The binder covers a mostly helical face of Formin-binding protein 1 from Pancrustacea, a surface where basic and acidic side chains flank a few nonpolar ones. The design is an 88-residue minibinder that meets this face chiefly through its first and third helices. All structures and binding effects reported here are computed, and none has been measured.

Target sequence: MSWGTELWDQYDNLSLHTQKGIDFLEKYGHFIRDRCAIEMEYAGKLRRLVKSYQPKKKEEEDYQYSTCKAFKCVLEEVTDLAGQHEVIAENLQVFIIKEVTIFVKDFKDERKKEPE

Starting binder: QLPMTKEDHKQLRGFFRSTAQYLKEDPSLLKNPKYVASLKARIARAKAQAEEDIKLLEAGEGDEDSVSVAELKEFLKELDKIDKGLDQ

Predicted structure:
Amino acid sequence: MSWGTELWDQYDNLSLHTQKGIDFLEKYGHFIRDRCAIEMEYAGKLRRLVKSYQPKKKEEEDYQYSTCKAFKCVLEEVTDLAGQHEVIAENLQVFIIKEVTIFVKDFKDERKKEPE
Amino acid sequence: QLPMTKEDHKQLRGFFRSTAQYLKEDPSLLKNPKYVASLKARIARAKAQAEEDIKLLEAGEGDEDSVSVAELKEFLKELDKIDKGLDQ
């Protein structure tokens, strides 16, 4: 067995291991894209829930009572929660997906330099 | 230092189009100062990223998967429209 055969065996193992890393990162990127969509859909459903229970002009006088004031606070808390999930979705997309895409391209470029 | 892909840009643009739709359906959101401040910050970040991606594309950093300059300029117009609506 020549030295060239042993070197190519080591290269094949490294190349296979690197390809599995690239495949995982691509899968992780798809997972994060799906999560972004879920977070934004959840936020939207929360906003429509709050809208459907907002008082009309005639009902605003009922909000002067302590139990009605407590319900108004709950509606405001759900509105804030919806906003938090919108920010989560954008942060995941802007920071995580972009970083994963860059790493995948960098790994693919490193493999092309060294496939010999 | 890659511009956003077409796919990811489409998702981000969809987020803001949904936001515009909610503002039409529930204008009382405009009276919520915490919401307005948060949305203005989201718009500012998206505009900065779009402007940076235009610079990357004009410098030749894009590929076939990258969003186009035309799409980014249209997105900037959409963001400006939402932002102006928040000032009222």

At the outset, the binder's first helix runs along the target's R33, M40, R47 and Q93, while its third helix presents basic side chains to the target's D80, E86 and E90. Each step applies swaps to the working design, the best one so far, and is compared with it.

After Q1E, D8N and R45A, the predicted affinity for the target is lower. The binder's D8, in the first helix, forms a salt bridge with target R33, and its R45, in the third, pairs with target E90 and hydrogen-bonds to N91. Terminal Q1 only grazes target I102. The variant has no reliable pose, but removing both charges plausibly costs both salt bridges. The starting design stays.

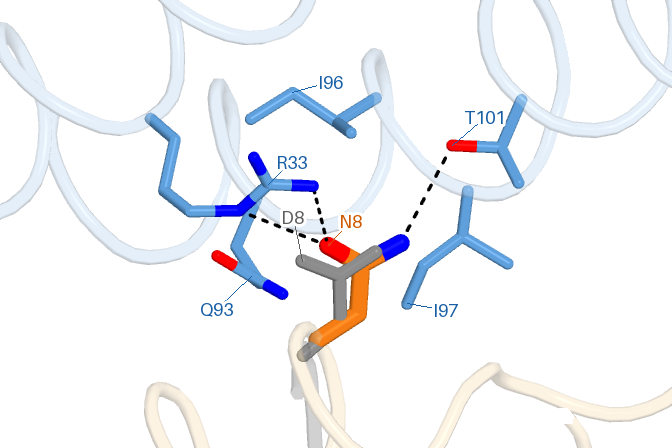
D8N near the target's R33 and Q93, with the old side chain gray, the new one orange and target residues blue. Each close-up shows one of several predicted models, with close polar atoms joined by dashes; only those that persist from model to model count as bonds in the text.

The next change is Q11N with Y35F, and the modelled hold on the target is far looser. The binder's Q11 hydrogen-bonds to the target's R33 backbone and Q93, while its Y35 rests against target R47. Asparagine is one carbon shorter and phenylalanine lacks the hydroxyl. With no dependable model of the complex, the cost of each is unknown, and neither is kept.

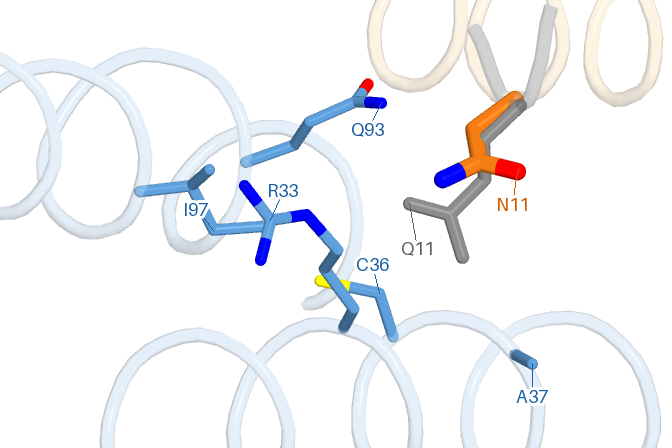
Q11N laid onto the earlier pose, near the target's R33 and Q93.

Scoring Q1F with R42Y gives a large predicted loss. The binder's R42, in the third helix, forms salt bridges with the target's E86 and E90. Tyrosine cannot supply that charge, which seems a likelier cause than the swap at the lightly engaged terminus, although the variant's placement is uncertain.

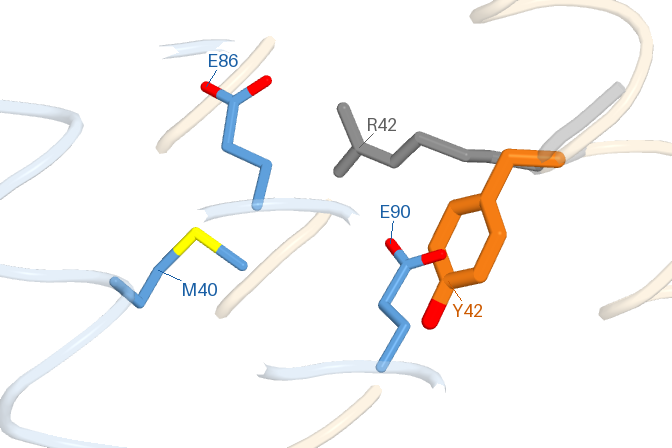
R42Y laid onto the earlier pose, near the target's E86 and E90.

The F15M, A46L variant is set against the working design, and its computed binding is superior. The binder's F15 lies against the target's C36, M40 and A89; M15 retains M40 and A89 and reaches E90 and Q93. A flexible nonpolar chain may fit between these helices more easily than a rigid ring. In the third helix, L46 brushes target E90 and V94, where alanine had no steady contact. The binder's R42 also gains target V87, while its Q11 loses the bond to the R33 backbone. Both swaps are carried forward, with their separate contributions unresolved.

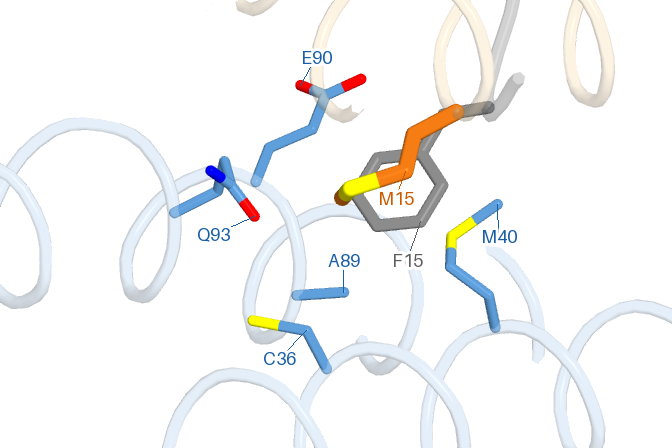
F15M among the target's C36, M40, A89, E90 and Q93.

If D26L, R45K and L46Y are engineered into this binder, the target is expected to find it a much looser partner. All three positions make only slight contact beforehand: loop residue D26 with target K51, R45 with target V87 and N91, and L46 with target E90 and V94. Tyrosine might crowd the interface, but no trustworthy pose emerges and these contacts do not explain the drop.

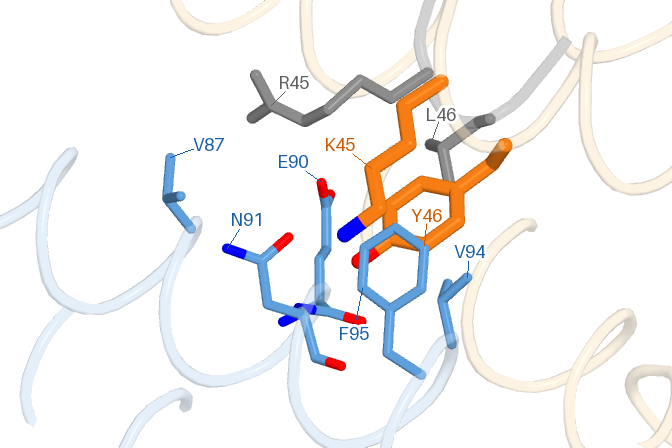
L46Y and R45K laid onto the earlier pose, near the target's V87, E90, N91 and V94.

Here D26A, K34L and L46N are examined, and predicted binding is sharply diminished. The binder's D26 and K34 lightly touch the oppositely charged target residues K51 and D80. The swaps erase those charges and put a polar amide near target V94. Any of these could matter, and the variant cannot be placed firmly enough to tell.

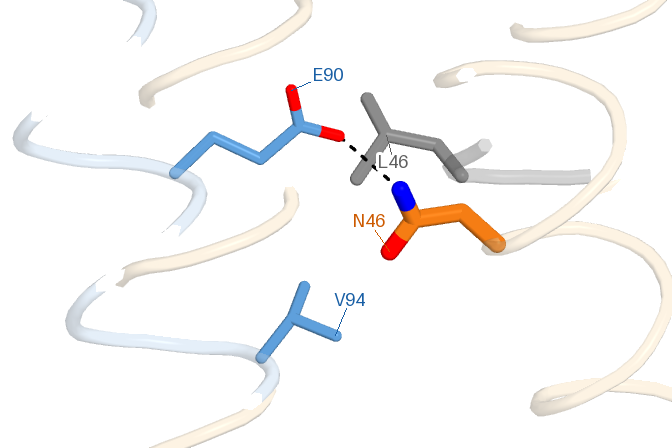
L46N beside the target's E90 and V94.

After L2S and Y35F, the computed affinity is far lower. The binder's L2, in the N-terminal loop, skims the target's K98, I102 and K105, and its Y35 leans on target R47. Serine offers little nonpolar surface to cover I102, though without a credible pose the loss cannot be assigned to either swap.

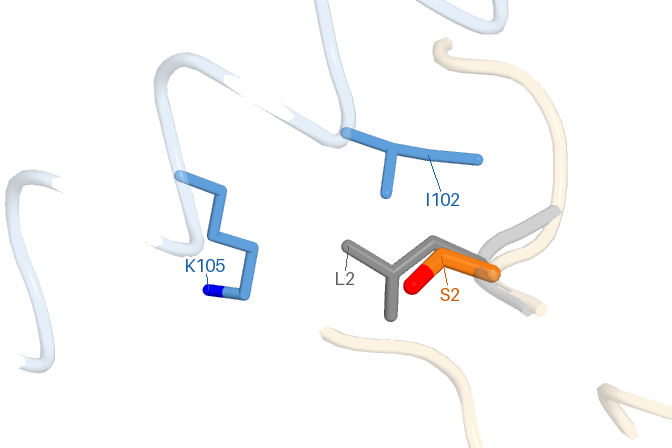
L2S laid onto the earlier pose, near the target's I102 and K105.

The change is now L12I, N32Q and R42Y, and the modelled grip is much weaker. The binder's L12 sits against target Q93 and V94, and isoleucine's early branching could disturb that fit in the first helix. Loop residue N32 hardly meets target T79. No firm pose results, but tyrosine again removes the charge that pairs with target E86 and E90, a probable contributor.

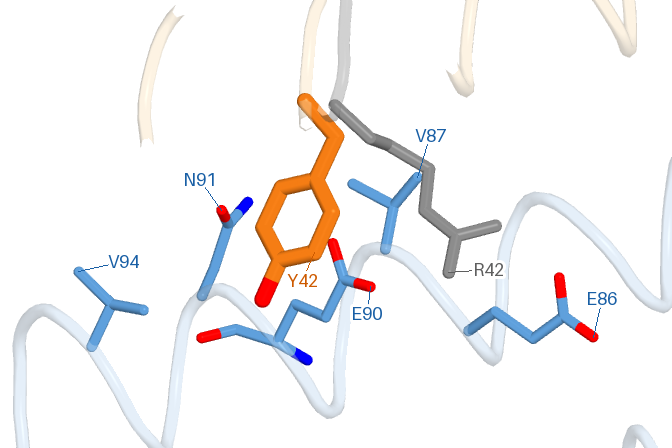
R42Y laid onto the earlier pose, near the target's E86, V87 and E90.

When P3D, M15K and N32L are scored, the verdict is a large predicted loss. The binder's P3 and N32 are loop residues in marginal contact with target K98 and T79, whereas its M15 nestles against target M40 and A89. The variant's position is unresolved, but a lysine charge in that largely nonpolar site is a reasonable suspect.

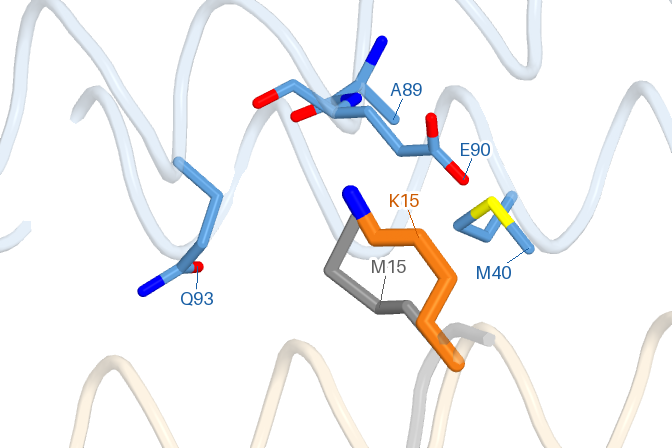
M15K laid onto the earlier pose, among the target's M40, A89, E90 and Q93.

Set against the working design, the G14D, L23A variant shows superior predicted binding. Neither first-helix position touches the target steadily, before or after. Elsewhere, the binder's T19 now contacts and hydrogen-bonds to target E86, and its Q11 regains the R33 backbone, while its Y35 eases away from target R47. The effect appears indirect, perhaps because replacing glycine steadies the helix or the smaller alanine lets it settle differently. Both swaps join the working design.

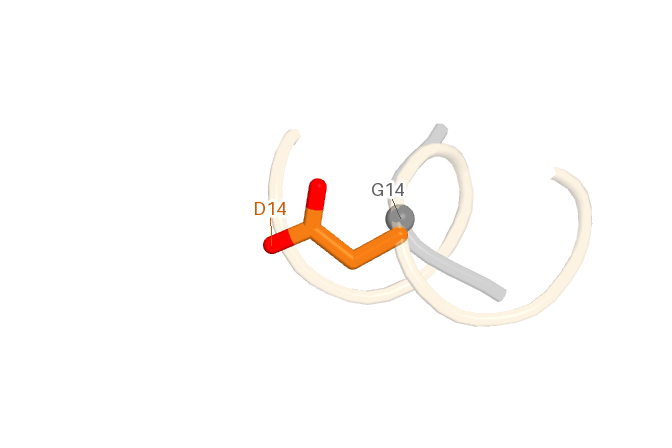
G14D, with no target residue close enough to be drawn.

With F16I and S18Q built into the first helix, the target is expected to find the binder an essentially unchanged partner. The binder's I16 grazes target E90 just as F16 does. The longer Q18 lies against target M40 and hydrogen-bonds to its backbone, where serine scarcely reaches. The added contact brings no net predicted benefit in this pair, so neither swap is kept.

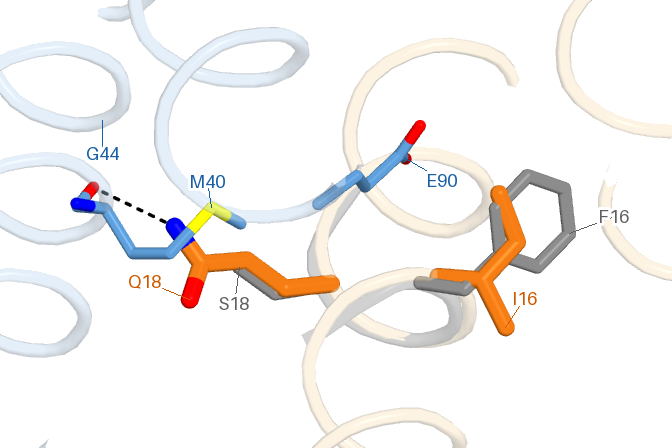
S18Q and F16I near the target's M40, G44 and E90.

Here R42P and L46K are examined, and modelled binding is greatly diminished. Proline removes the binder's salt bridges to target E86 and E90 and its contact with V87, and it tends to break helices. Lysine at binder position 46 might pair with target E90, but the variant lacks a convincing pose and shows no sign of compensation.

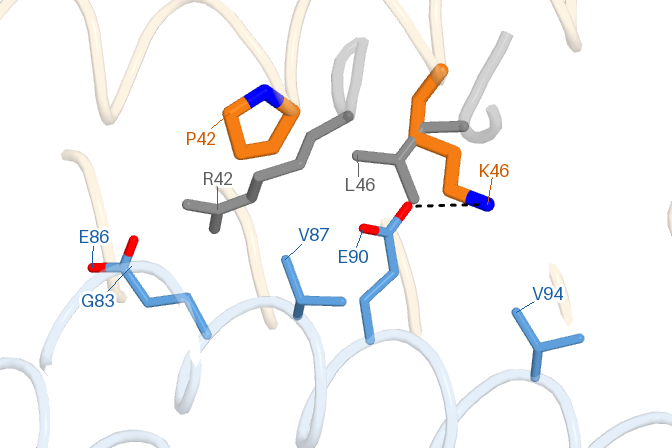
R42P and L46K near the target's E86, V87, E90 and V94.

After Q11T, T19D and R42Y, the predicted affinity is far lower. Threonine is probably too short to keep the hydrogen bonds of binder Q11 to target R33 and Q93. Aspartate replaces the T19 hydroxyl with a negative charge beside target E86, just as the R42 charge is withdrawn. Repulsion at the acidic patch is a plausible inference, though no pose is secure enough to confirm it.

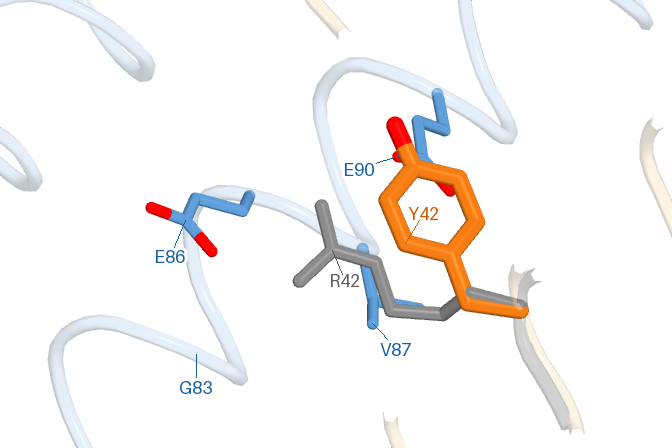
R42Y laid onto the earlier pose, near the target's G83, E86, V87 and E90.

The next change, Q11N with E25D, leaves the computed hold about the same. The binder's N11 only brushes target R33 and Q93, giving up glutamine's hydrogen bonds, which suggests they are dispensable in this design. Its D25 keeps the backbone hydrogen bond to target K51 that E25 makes. The working design is unchanged.

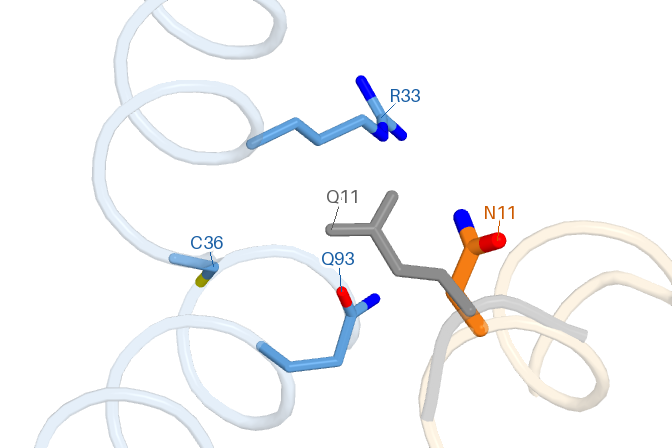
Q11N beside the target's R33, C36 and Q93.

Scoring Q11I, T19A and Y22Q returns a large predicted loss. The binder's I11 retains only nonpolar contact with target Q93, and its A19 cannot hydrogen-bond to target E86. The ring of binder Y22 lies over target G44 and R47, with a hydrogen bond to R48; Q22 touches and hydrogen-bonds to R47 alone. Since the previous step tolerates losing the Q11 bonds, positions 19 and 22 are the likelier sources of the loss.

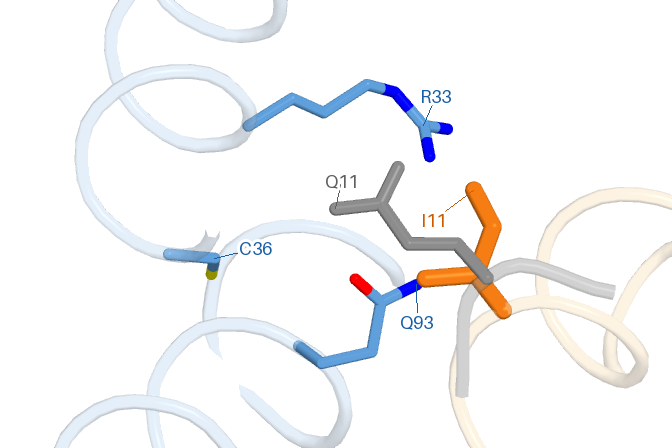
Q11I beside the target's R33, C36 and Q93.

The Q1E, S18H, E25F variant is compared with the working design, and its modelled binding is far inferior. The binder's Q1 has no steady contact, its S18 just reaches target M40, and its E25 has a backbone hydrogen bond to target K51. Losing an acid near this basic stretch, or adding bulky rings, may be unfavorable, but the pose is undetermined and the cause remains open.

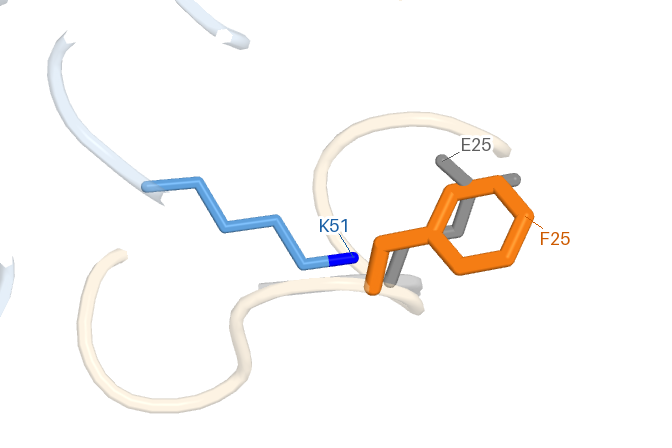
E25F laid onto the earlier pose, near the target's K51.

If Q11N, Y35F and D63G are engineered into the binder, the target is predicted to find it a tighter partner. The binder's N11 merely grazes target Q93, while F35 rests on target R47, which Y35 by now hardly touches. Loop position 63 has no steady contact either way. The binder's Y22 gains a hydrogen bond to the target's G44 backbone, and its R42 shifts its packing from target E86 to E90. Its D8 loses a backbone bond to target Q93, and its K34 some contact with target D80. All three swaps are kept. Q11N with Y35F fares far worse in the starting design, so their effect seems to depend on D63G, the intervening swaps, or both.

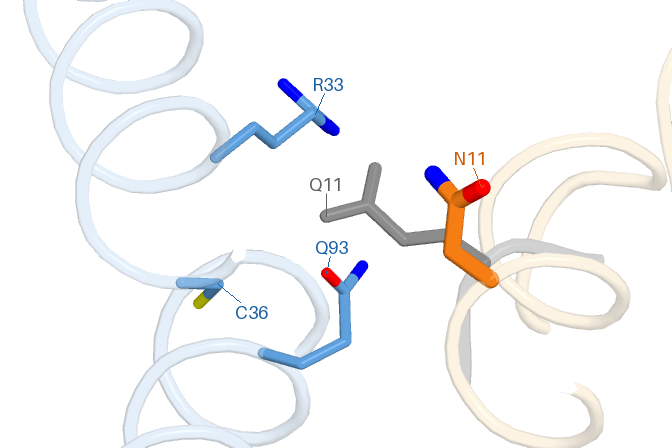
Q11N near the target's R33, C36 and Q93.

This last variant is the best overall. It carries Q11N, G14D, F15M, L23A, Y35F, A46L and D63G, has a confidently modelled interface, and is predicted to bind far better than the start.

Final binder: QLPMTKEDHKNLRDMFRSTAQYAKEDPSLLKNPKFVASLKARIARLKAQAEEDIKLLEAGEGGEDSVSVAELKEFLKELDKIDKGLDQ

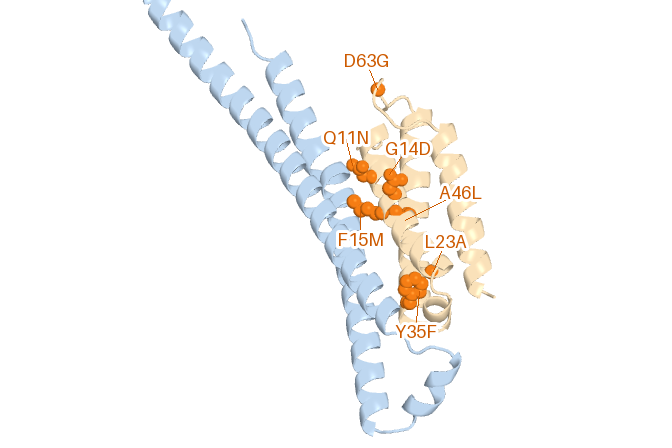
The final complex, with the target pale blue, the binder pale orange and side chains that differ from the start as orange spheres.

The predictions favor a binder that matches this target's charges and covers the nonpolar ground between them. The target's E86 and E90 call for arginine at binder position 42, supported by R45 and a neutral hydrogen-bonding T19. Binder D8 pairs with target R33, and binder K34 with target D80. The target's C36, M40, A89, Q93 and V94 suit nonpolar side chains, here M15 and L12, with L46 against target E90 and L2 against target K105. Around target G44, R47 and R48, the models favor the aromatic Y22 and F35, while binder position 11 can be a short amide.

The predictions disfavor variants that remove R42, put a charge at binder position 15 or an acid at 19, or give up the hydroxyl at 19 together with the ring at 22. Because every step combines swaps, and most losing variants lack a reliable pose, these preferences are inferences from combinations.